A nanobody against a YhaV family toxin

The target is a bacterial YhaV family toxin from a type II toxin-antitoxin system.

Target sequence: MINGWKIFAHPLFLEQVEELMTQVEQLRQKNPKDYKKKNATKRLAAIAKLAFEVIPQDPTRHEYRQGNTLGNDYKHWFRAKFFQQYRLFFRYHQESKIILLAWVNDEDSLNRSQVRRVF

Starting nanobody, numbered sequentially along the chain like the target: QVQLQESGGGLVQAGGSLRLSCAVSGSVSILIGTGWYRQAPGKQREFVASITTLGRSIYRDSVKGRFTISRDNAKNTVYLQMNSLKPEDTAVYYCNADLLRLSSSDPFADYWGQGTQVTVSS

Predicted complex (target, then binder):
Amino acid sequence: MINGWKIFAHPLFLEQVEELMTQVEQLRQKNPKDYKKKNATKRLAAIAKLAFEVIPQDPTRHEYRQGNTLGNDYKHWFRAKFFQQYRLFFRYHQESKIILLAWVNDEDSLNRSQVRRVF
Amino acid sequence: QVQLQESGGGLVQAGGSLRLSCAVSGSVSILIGTGWYRQAPGKQREFVASITTLGRSIYRDSVKGRFTISRDNAKNTVYLQMNSLKPEDTAVYYCNADLLRLSSSDPFADYWGQGTQVTVSS
């Protein structure tokens, strides 16, 4: 539990994190001094900070409410933005103190197949 | 403060096997991956294998099919099973852990063990 919240992860989120961890380790293996500047490494750090520090501080923040980005069918999902184009989607339930981390999306790669796998 | 303790090195004949262990202990924020590097005399340290916290393995091409990396989450220990050993595998093998520390301005850090000698005789 973090800040009183139980953190759960959807299998899609775990798959994305595993892929990203693998990319970071490959980059570090190739160039241990420069890998921290690479996009994959920065994304992993941002996702981890959002998921395990920032969101659990207060998942109810107004800035997490999405407009019509995914359409009306997905209004109940919240998202934390990072690096202008990436979004970490999650839900929370106040009474049970549960946060569910669902997936990360790149604004340029938004498509219905990724959304359909979560929803 | 993270500590890595290697074990399992030694002397073995070509074609033989060894199993290395690396126990990870201490205060750890987020462990990204744990793995093995090796260094022969007069050579630069080179990557051998690593495993991510979620279980995906990465291998140097020259060891694929001969070496298997695995993880015991309960013991926080990573193993390197080395089969079909060759004299070219002779080196000091170092355990390495890659960490993400959320409250640091330089969040990525790695830690190294002291190394364990592997010697493969012909």
């Amino acid at each position: 539990m973090i800040n009183g919240w139980k953190i759960f992860a959807h299998p899609l989120f775990l798959e994305q994190v595993e892929e990203l961890m693998t990319q970071v380790e490959q980059l570090r293996q190739k160039n241990p001094k420069d890998y921290k500047k690479k996009n994959a490494t920065k994304r992993l750090a941002a996702i981890a900070k959002l998921a395990f520090e920032v969101i659990p501080q207060d998942p109810t923040r107004h800035e997490y409410r999405q407009g019509n980005t995914l359409g009306n069918d997905y209004k109940h999902w919240f998202r934390a933005k990072f690096f202008q184009q990436y979004r970490l989607f999650f839900r929370y339930h106040q009474e049970s103190k549960i946060i569910l981390l669902a997936w990360v999306n790149d604004e340029d790669s938004l498509n219905r197949s990724q959304v359909r796998r979560v929803f | 403060q993270v500590q890595l303790q290697e074990s399992g090195g030694g002397l073995v004949q070509a074609g033989g096997s060894l199993r290395l262990s690396c126990a990870v202990s201490g205060s750890v924020s987020i462990l990204i991956g744990t793995g093995w590097y090796r260094q022969a005399p007069g050579k630069q340290r080179e990557f051998v294998a690593s495993i991510t916290t979620l279980g995906r393995s990465i291998y140097r091409d020259s060891v694929k099919g001969r070496f298997t990396i695995s993880r015991d989450n309960a013991k926080n220990t990573v193993y390197l099973q080395m089969n079909s050993l060759k004299p070219e595998d002779t080196a000091v093998y170092y355990c390495n852990a890659d960490l993400l520390r959320l409250s640091s301005s330089d969040p990525f850090a790695d830690y190294w063990g002291q190394g364990t000698q592997v010697t493969v005789s012909s």

All structures and outcomes here are computed, and none has been measured.

The first variant carries Arg56Trp in the nanobody's CDR2. The arginine forms salt bridges with the target's Glu18 and Glu19, makes a backbone hydrogen bond to Glu18 and lies against Thr22. The variant ranks worse than the starting design, which remains the incumbent, the best design so far. The model cannot place it reliably, so its contacts are unknown. A bulky, rigid indole may be hard to accommodate on this acidic stretch of helix.

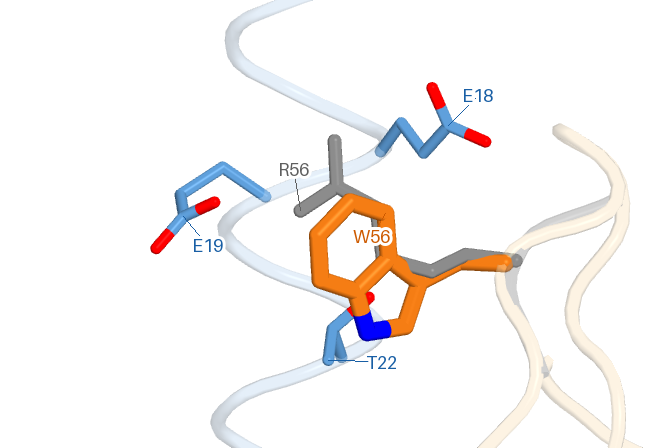
Arg56Trp laid onto the earlier pose near Glu18, Glu19 and Thr22, with the old side chain gray, the new one orange and target residues blue. Here and below, any dashes link polar atoms that lie close in one sampled model; the text goes by what most predictions agree on, which may be fewer bonds.

Ile58Leu alters a nearby CDR2 residue that rests on the target's Thr22. The ranking is about the same, and isoleucine stays. Leucine touches Glu25 and Gln26 instead, apparently trading one modest contact surface for another.

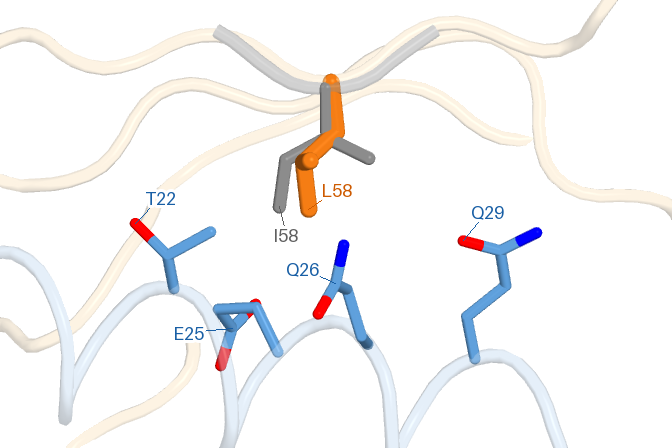
Ile58Leu with the target's Thr22, Glu25, Gln26 and Gln29.

In CDR3, Phe108Tyr adds a hydroxyl to a ring that sits among the target's Tyr35, Lys36, Thr41 and Ala45, with a backbone hydrogen bond to Lys36. By the model, this variant is more likely to bind, and it becomes the incumbent. Tyrosine preserves those contacts and adds hydrogen bonds to the backbone of Thr41 and Ala45. The gain probably comes from giving an already well-seated ring a polar tip where partners are within reach.

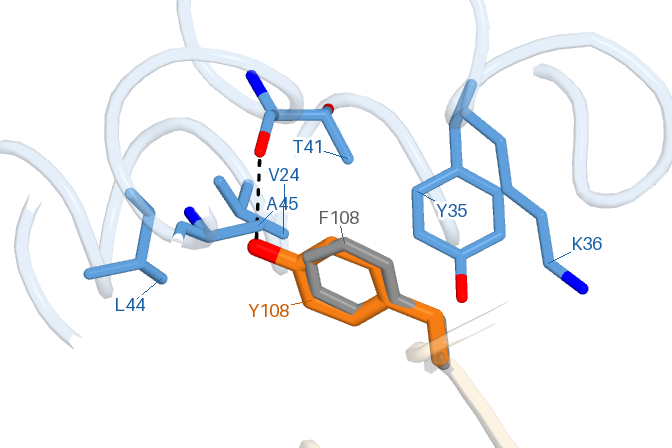
Phe108Tyr among the target's Val24, Tyr35, Lys36, Thr41, Leu44 and Ala45.

Asn96Asp puts a charge on a CDR3 residue that hydrogen-bonds to the target's Arg28. The variant ranks level with the incumbent and is not kept. Its hydrogen bond becomes a salt bridge, and the nanobody's Asp98 gains a hydrogen bond to the target's Tyr35. Since Asp98 and Asp110 of the nanobody already pair with Arg28, a further carboxylate may have little to add.

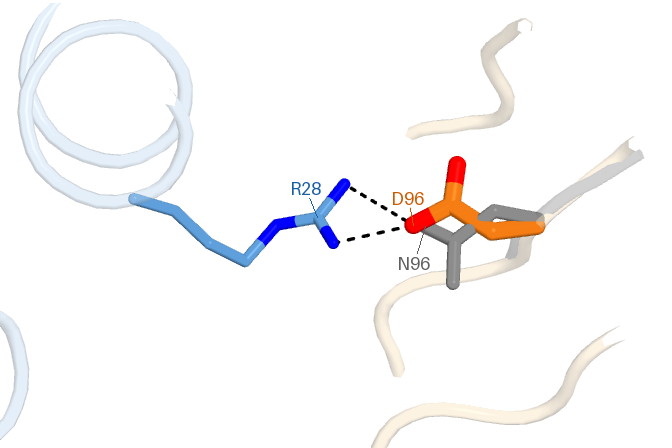
Asn96Asp beside the target's Arg28.

Asp110Gly removes the side chain of another CDR3 residue, which forms a salt bridge with the target's Arg28. This variant ranks far worse, and no dependable arrangement of the complex emerges. The lost charge pair is a plausible cause, although glycine could also loosen the base of the loop. The substitution cannot separate these effects.

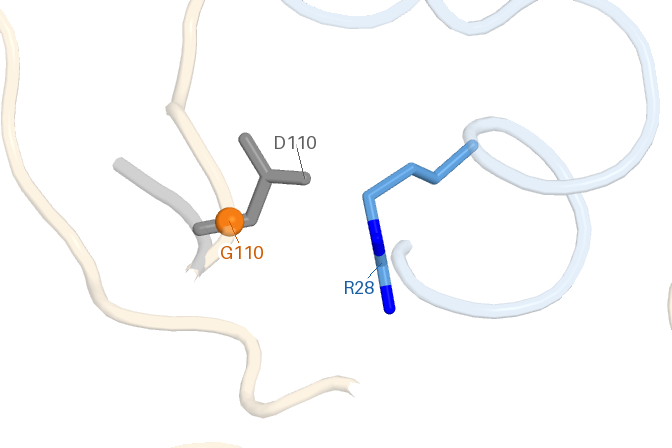
Asp110Gly laid onto the earlier pose, with the target's Arg28.

Tyr108Lys replaces the CDR3 ring that contacts the target's Tyr35, Lys36, Thr41 and Ala45 and hydrogen-bonds to the backbone there. The model makes binding far less likely, and tyrosine is retained. The variant's placement is uncertain. Lysine lacks the flat surface shared by phenylalanine and tyrosine, and it would bring a positive charge near Lys36, so both shape and charge probably count against it.

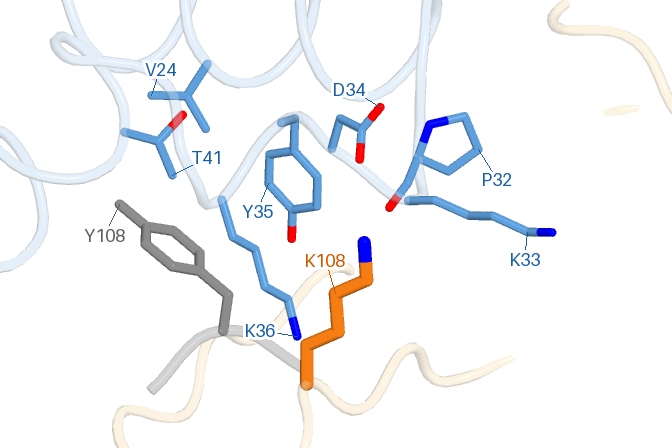
Tyr108Lys laid onto the earlier pose, with the target's Val24, Pro32, Lys33, Asp34, Tyr35, Lys36 and Thr41.

Arg56Asn shortens and neutralizes the CDR2 residue that pairs with the target's Glu18 and Glu19 and touches Thr22. The ranking hardly moves, and the incumbent stands. Asparagine lies against Glu18 and hydrogen-bonds to Thr22, while the nanobody's Ile58 picks up contact with Glu25. The salt bridges thus appear dispensable, which suggests that tryptophan's difficulty lies in its bulk or nonpolar character more than in the lost charge.

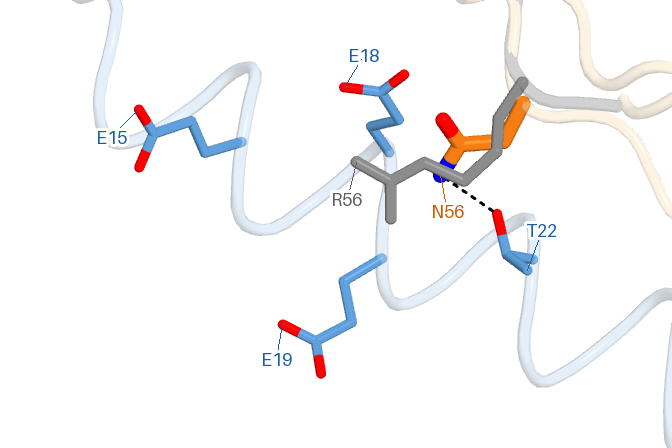
Arg56Asn with the target's Glu15, Glu18, Glu19 and Thr22.

Thr52Phe enlarges a CDR2 residue that touches the target's Met21. The result ranks far worse and is discarded, with no trustworthy model of its contacts. Although methionine often suits an aromatic partner, the nanobody's Ile32 and Leu54 already gather around this one, and there is probably no room for a ring.

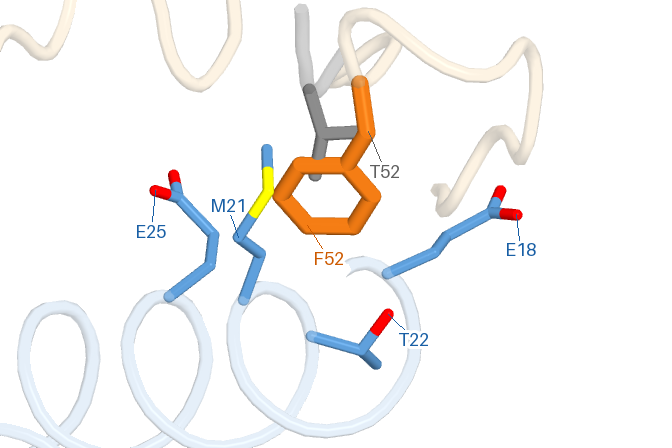
Thr52Phe with the target's Glu18, Met21, Thr22 and Glu25.

Gly33Ala adds a methyl group in CDR1, where glycine only grazes the target's Glu25. The variant ranks better and takes over as incumbent, carrying Tyr108 with it. Alanine now rests against Glu25. The methyl likely fills a small gap, and it may also steady the backbone, since alanine has fewer conformations available than glycine.

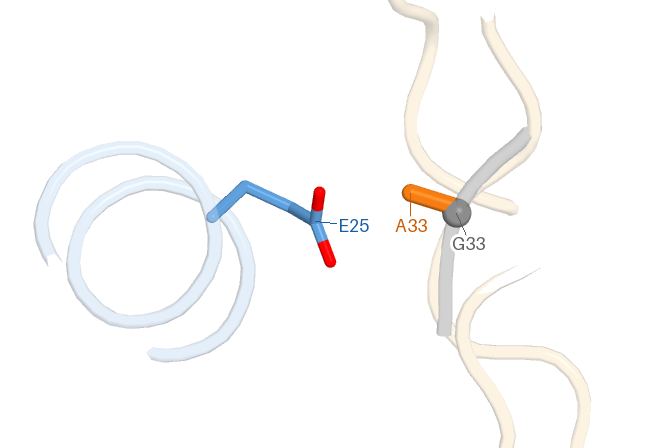
Gly33Ala beside the target's Glu25.

Also in CDR1, Ile30Leu rearranges a side chain that touches the target's Phe52. Binding is about as likely as before, by the model, so isoleucine remains. Leucine keeps the contact, and the nanobody's Arg56 regains a backbone hydrogen bond to Glu18 that the incumbent lacks. The aromatic ring seems to accept either aliphatic shape.

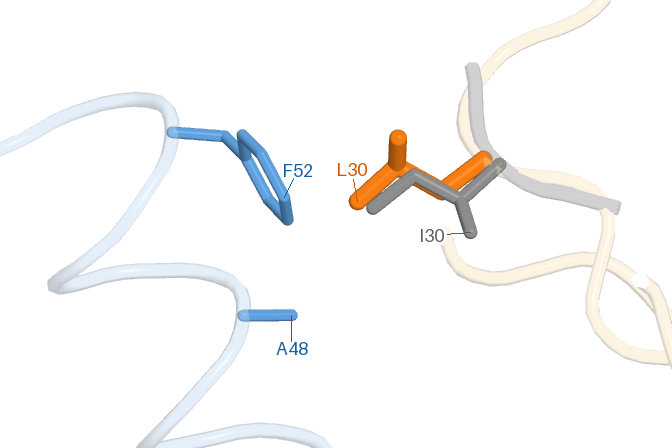
Ile30Leu with the target's Ala48 and Phe52.

Asp98Glu lengthens a CDR3 residue that forms a salt bridge with the target's Arg28 but also lies against the like-charged Glu25. It ranks far worse than the incumbent. Glutamate keeps the salt bridge and reaches Tyr35 with a hydrogen bond, yet its charge remains close to Glu25. Elsewhere in the nanobody, Ile58 gains contact with Glu25 and Arg56 loses its salt bridge to Glu19. A longer acid may fit poorly while leaving the repulsion unresolved, but the contacts do not explain so large a drop.

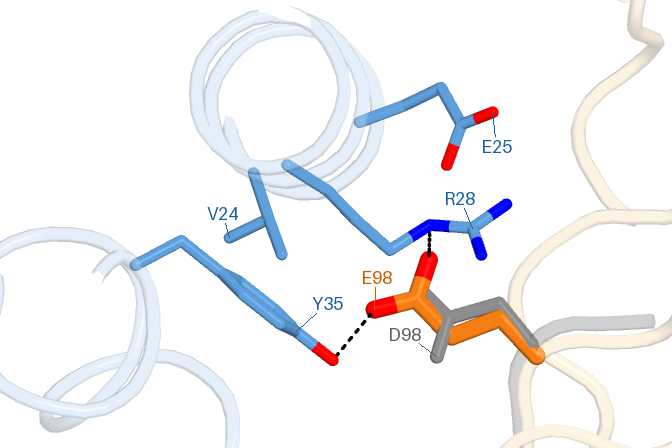
Asp98Glu among the target's Val24, Glu25, Arg28 and Tyr35.

Ile32Phe places a ring in CDR1, where isoleucine meets the target's Met21, Glu25 and Leu44. By the model, the variant is less likely to bind, and it is set aside. Phenylalanine retains these neighbors and adds Val24, and the nanobody's Arg56 again makes its backbone hydrogen bond to Glu18. Touching more of the target need not mean fitting it better, and the ring may crowd a site that isoleucine fills adequately.

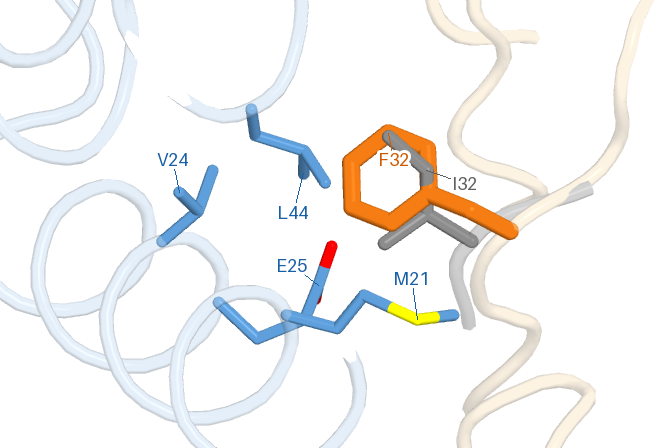
Ile32Phe among the target's Met21, Val24, Glu25 and Leu44.

Ile58Leu returns, now alongside Ala33 and Tyr108, with the CDR2 isoleucine still resting on the target's Thr22. Again the ranking is essentially unchanged and the substitution is not adopted. This time leucine touches Thr22 and Gln26. Its shifting partners suggest a loosely fitted position.

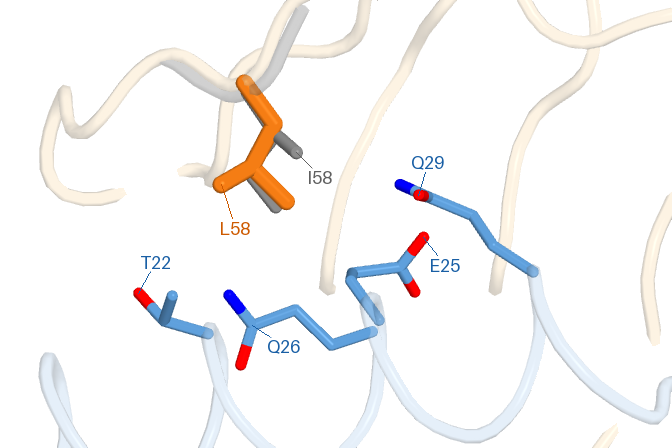
Ile58Leu with the target's Thr22, Glu25, Gln26 and Gln29.

Ile30Val trims the CDR1 side chain that reaches the target's Phe52. The variant ranks alongside the incumbent without displacing it. Valine makes no persistent contact with the target. Together with the leucine result, this implies that position 30 contributes little, perhaps because the nanobody's Leu102 also covers Phe52.

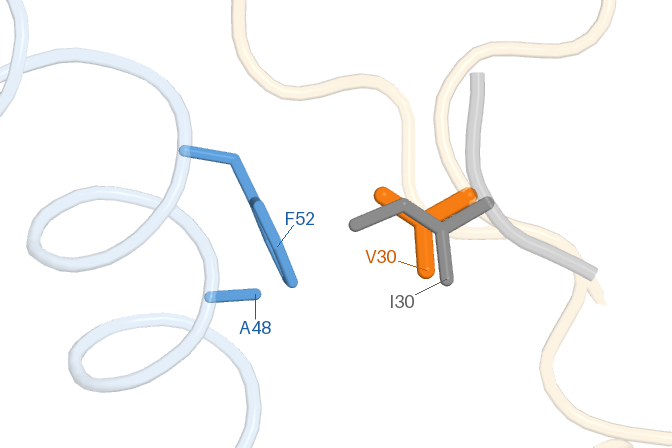
Ile30Val with the target's Ala48 and Phe52.

Asp98Leu removes the charge from the CDR3 residue that pairs with the target's Arg28 and sits close to Glu25. The model finds this variant more likely to bind, making it the new incumbent. Leucine lies against Arg28 without a salt bridge, and the like-charge encounter is gone. Glu25 now touches the nanobody's Ser50 and Ile58 and forms a hydrogen bond with the serine. Given that glutamate at position 98 fares badly, a reasonable inference is that an acid here costs more beside Glu25 than it earns from Arg28, which still has Asn96 and Asp110 as partners.

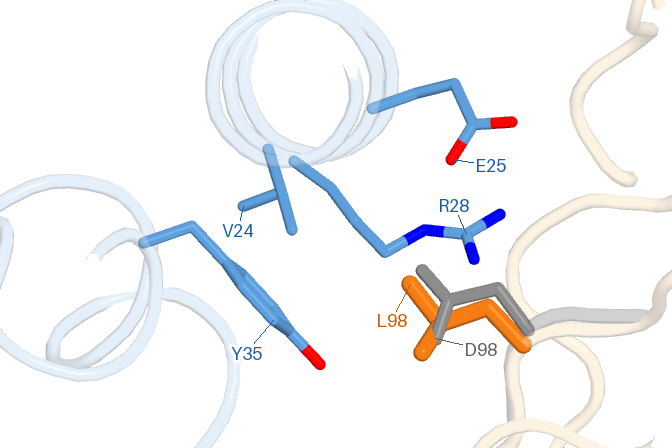
Asp98Leu among the target's Val24, Glu25, Arg28 and Tyr35.

Arg56Lys exchanges one basic side chain for another in CDR2, where arginine now touches the target's Glu18 and Thr22 and forms a salt bridge with Glu19. No appreciable change in ranking follows, and arginine stays. Lysine keeps the contacts with Glu18 and Thr22 but lacks the salt bridge, a further sign that this charge pair matters little.

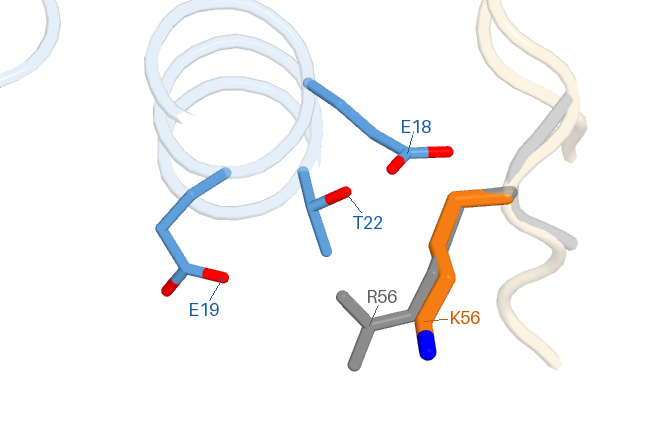
Arg56Lys with the target's Glu18, Glu19 and Thr22.

Arg56Thr puts a small, neutral residue in place of the same arginine, with its contacts to the target's Glu18, Glu19 and Thr22. This variant also ranks about the same and is not kept. Threonine hydrogen-bonds to Glu18, including through the backbone, and rests against Thr22. Polar side chains of quite different lengths seem able to find workable contacts here.

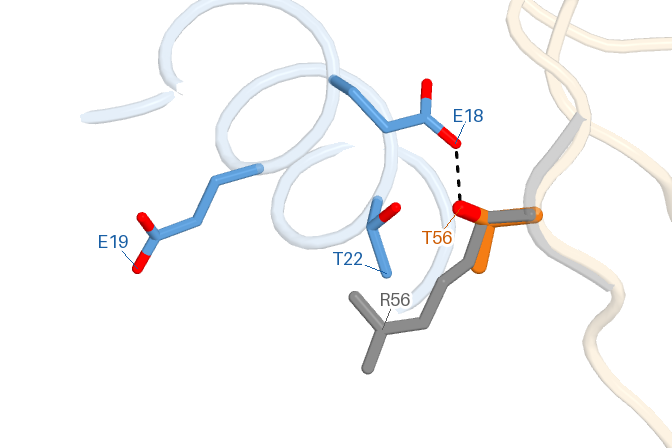
Arg56Thr with the target's Glu18, Glu19 and Thr22.

The best design overall combines Gly33Ala, Asp98Leu and Phe108Tyr. It ranks far better than the starting nanobody, and its interface is predicted with confidence.

Final sequence: QVQLQESGGGLVQAGGSLRLSCAVSGSVSILIATGWYRQAPGKQREFVASITTLGRSIYRDSVKGRFTISRDNAKNTVYLQMNSLKPEDTAVYYCNALLLRLSSSDPYADYWGQGTQVTVSS

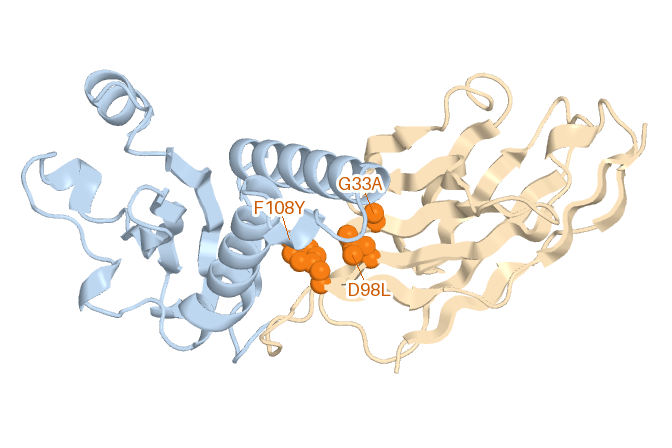
The final complex, with the target pale blue, the nanobody pale orange and the side chains that differ from the start as orange spheres.

Against this helical surface, the predictions favor an interface carried chiefly by CDR3. Position 108 wants an aromatic ring among the target's Tyr35, Thr41 and Ala45, preferably tyrosine, whose hydroxyl can reach the backbone, and lysine should be avoided there. The target's Arg28 is well served by Asp110, a neutral or acidic partner at 96, and leucine rather than an acid at 98. The neighboring Glu25 is best met by uncharged nanobody residues such as Ala33 and Ser50.

Around the target's Met21, the predictions favor modest side chains, Ile32 and Thr52, over phenylalanine at either position. The nanobody's Leu54, Leu100 and Leu102 supply further nonpolar contact, Phe47 meets the target's Gln29 and Asp106 pairs with its Lys36, though no variant tests their importance. Positions 30 and 58 tolerate the aliphatic exchanges tried, and position 56 accepts basic or neutral polar residues but not tryptophan. Overall, the model prefers small additions that complete an existing fit and the removal of a conflicting charge to extra bulk or additional salt bridges.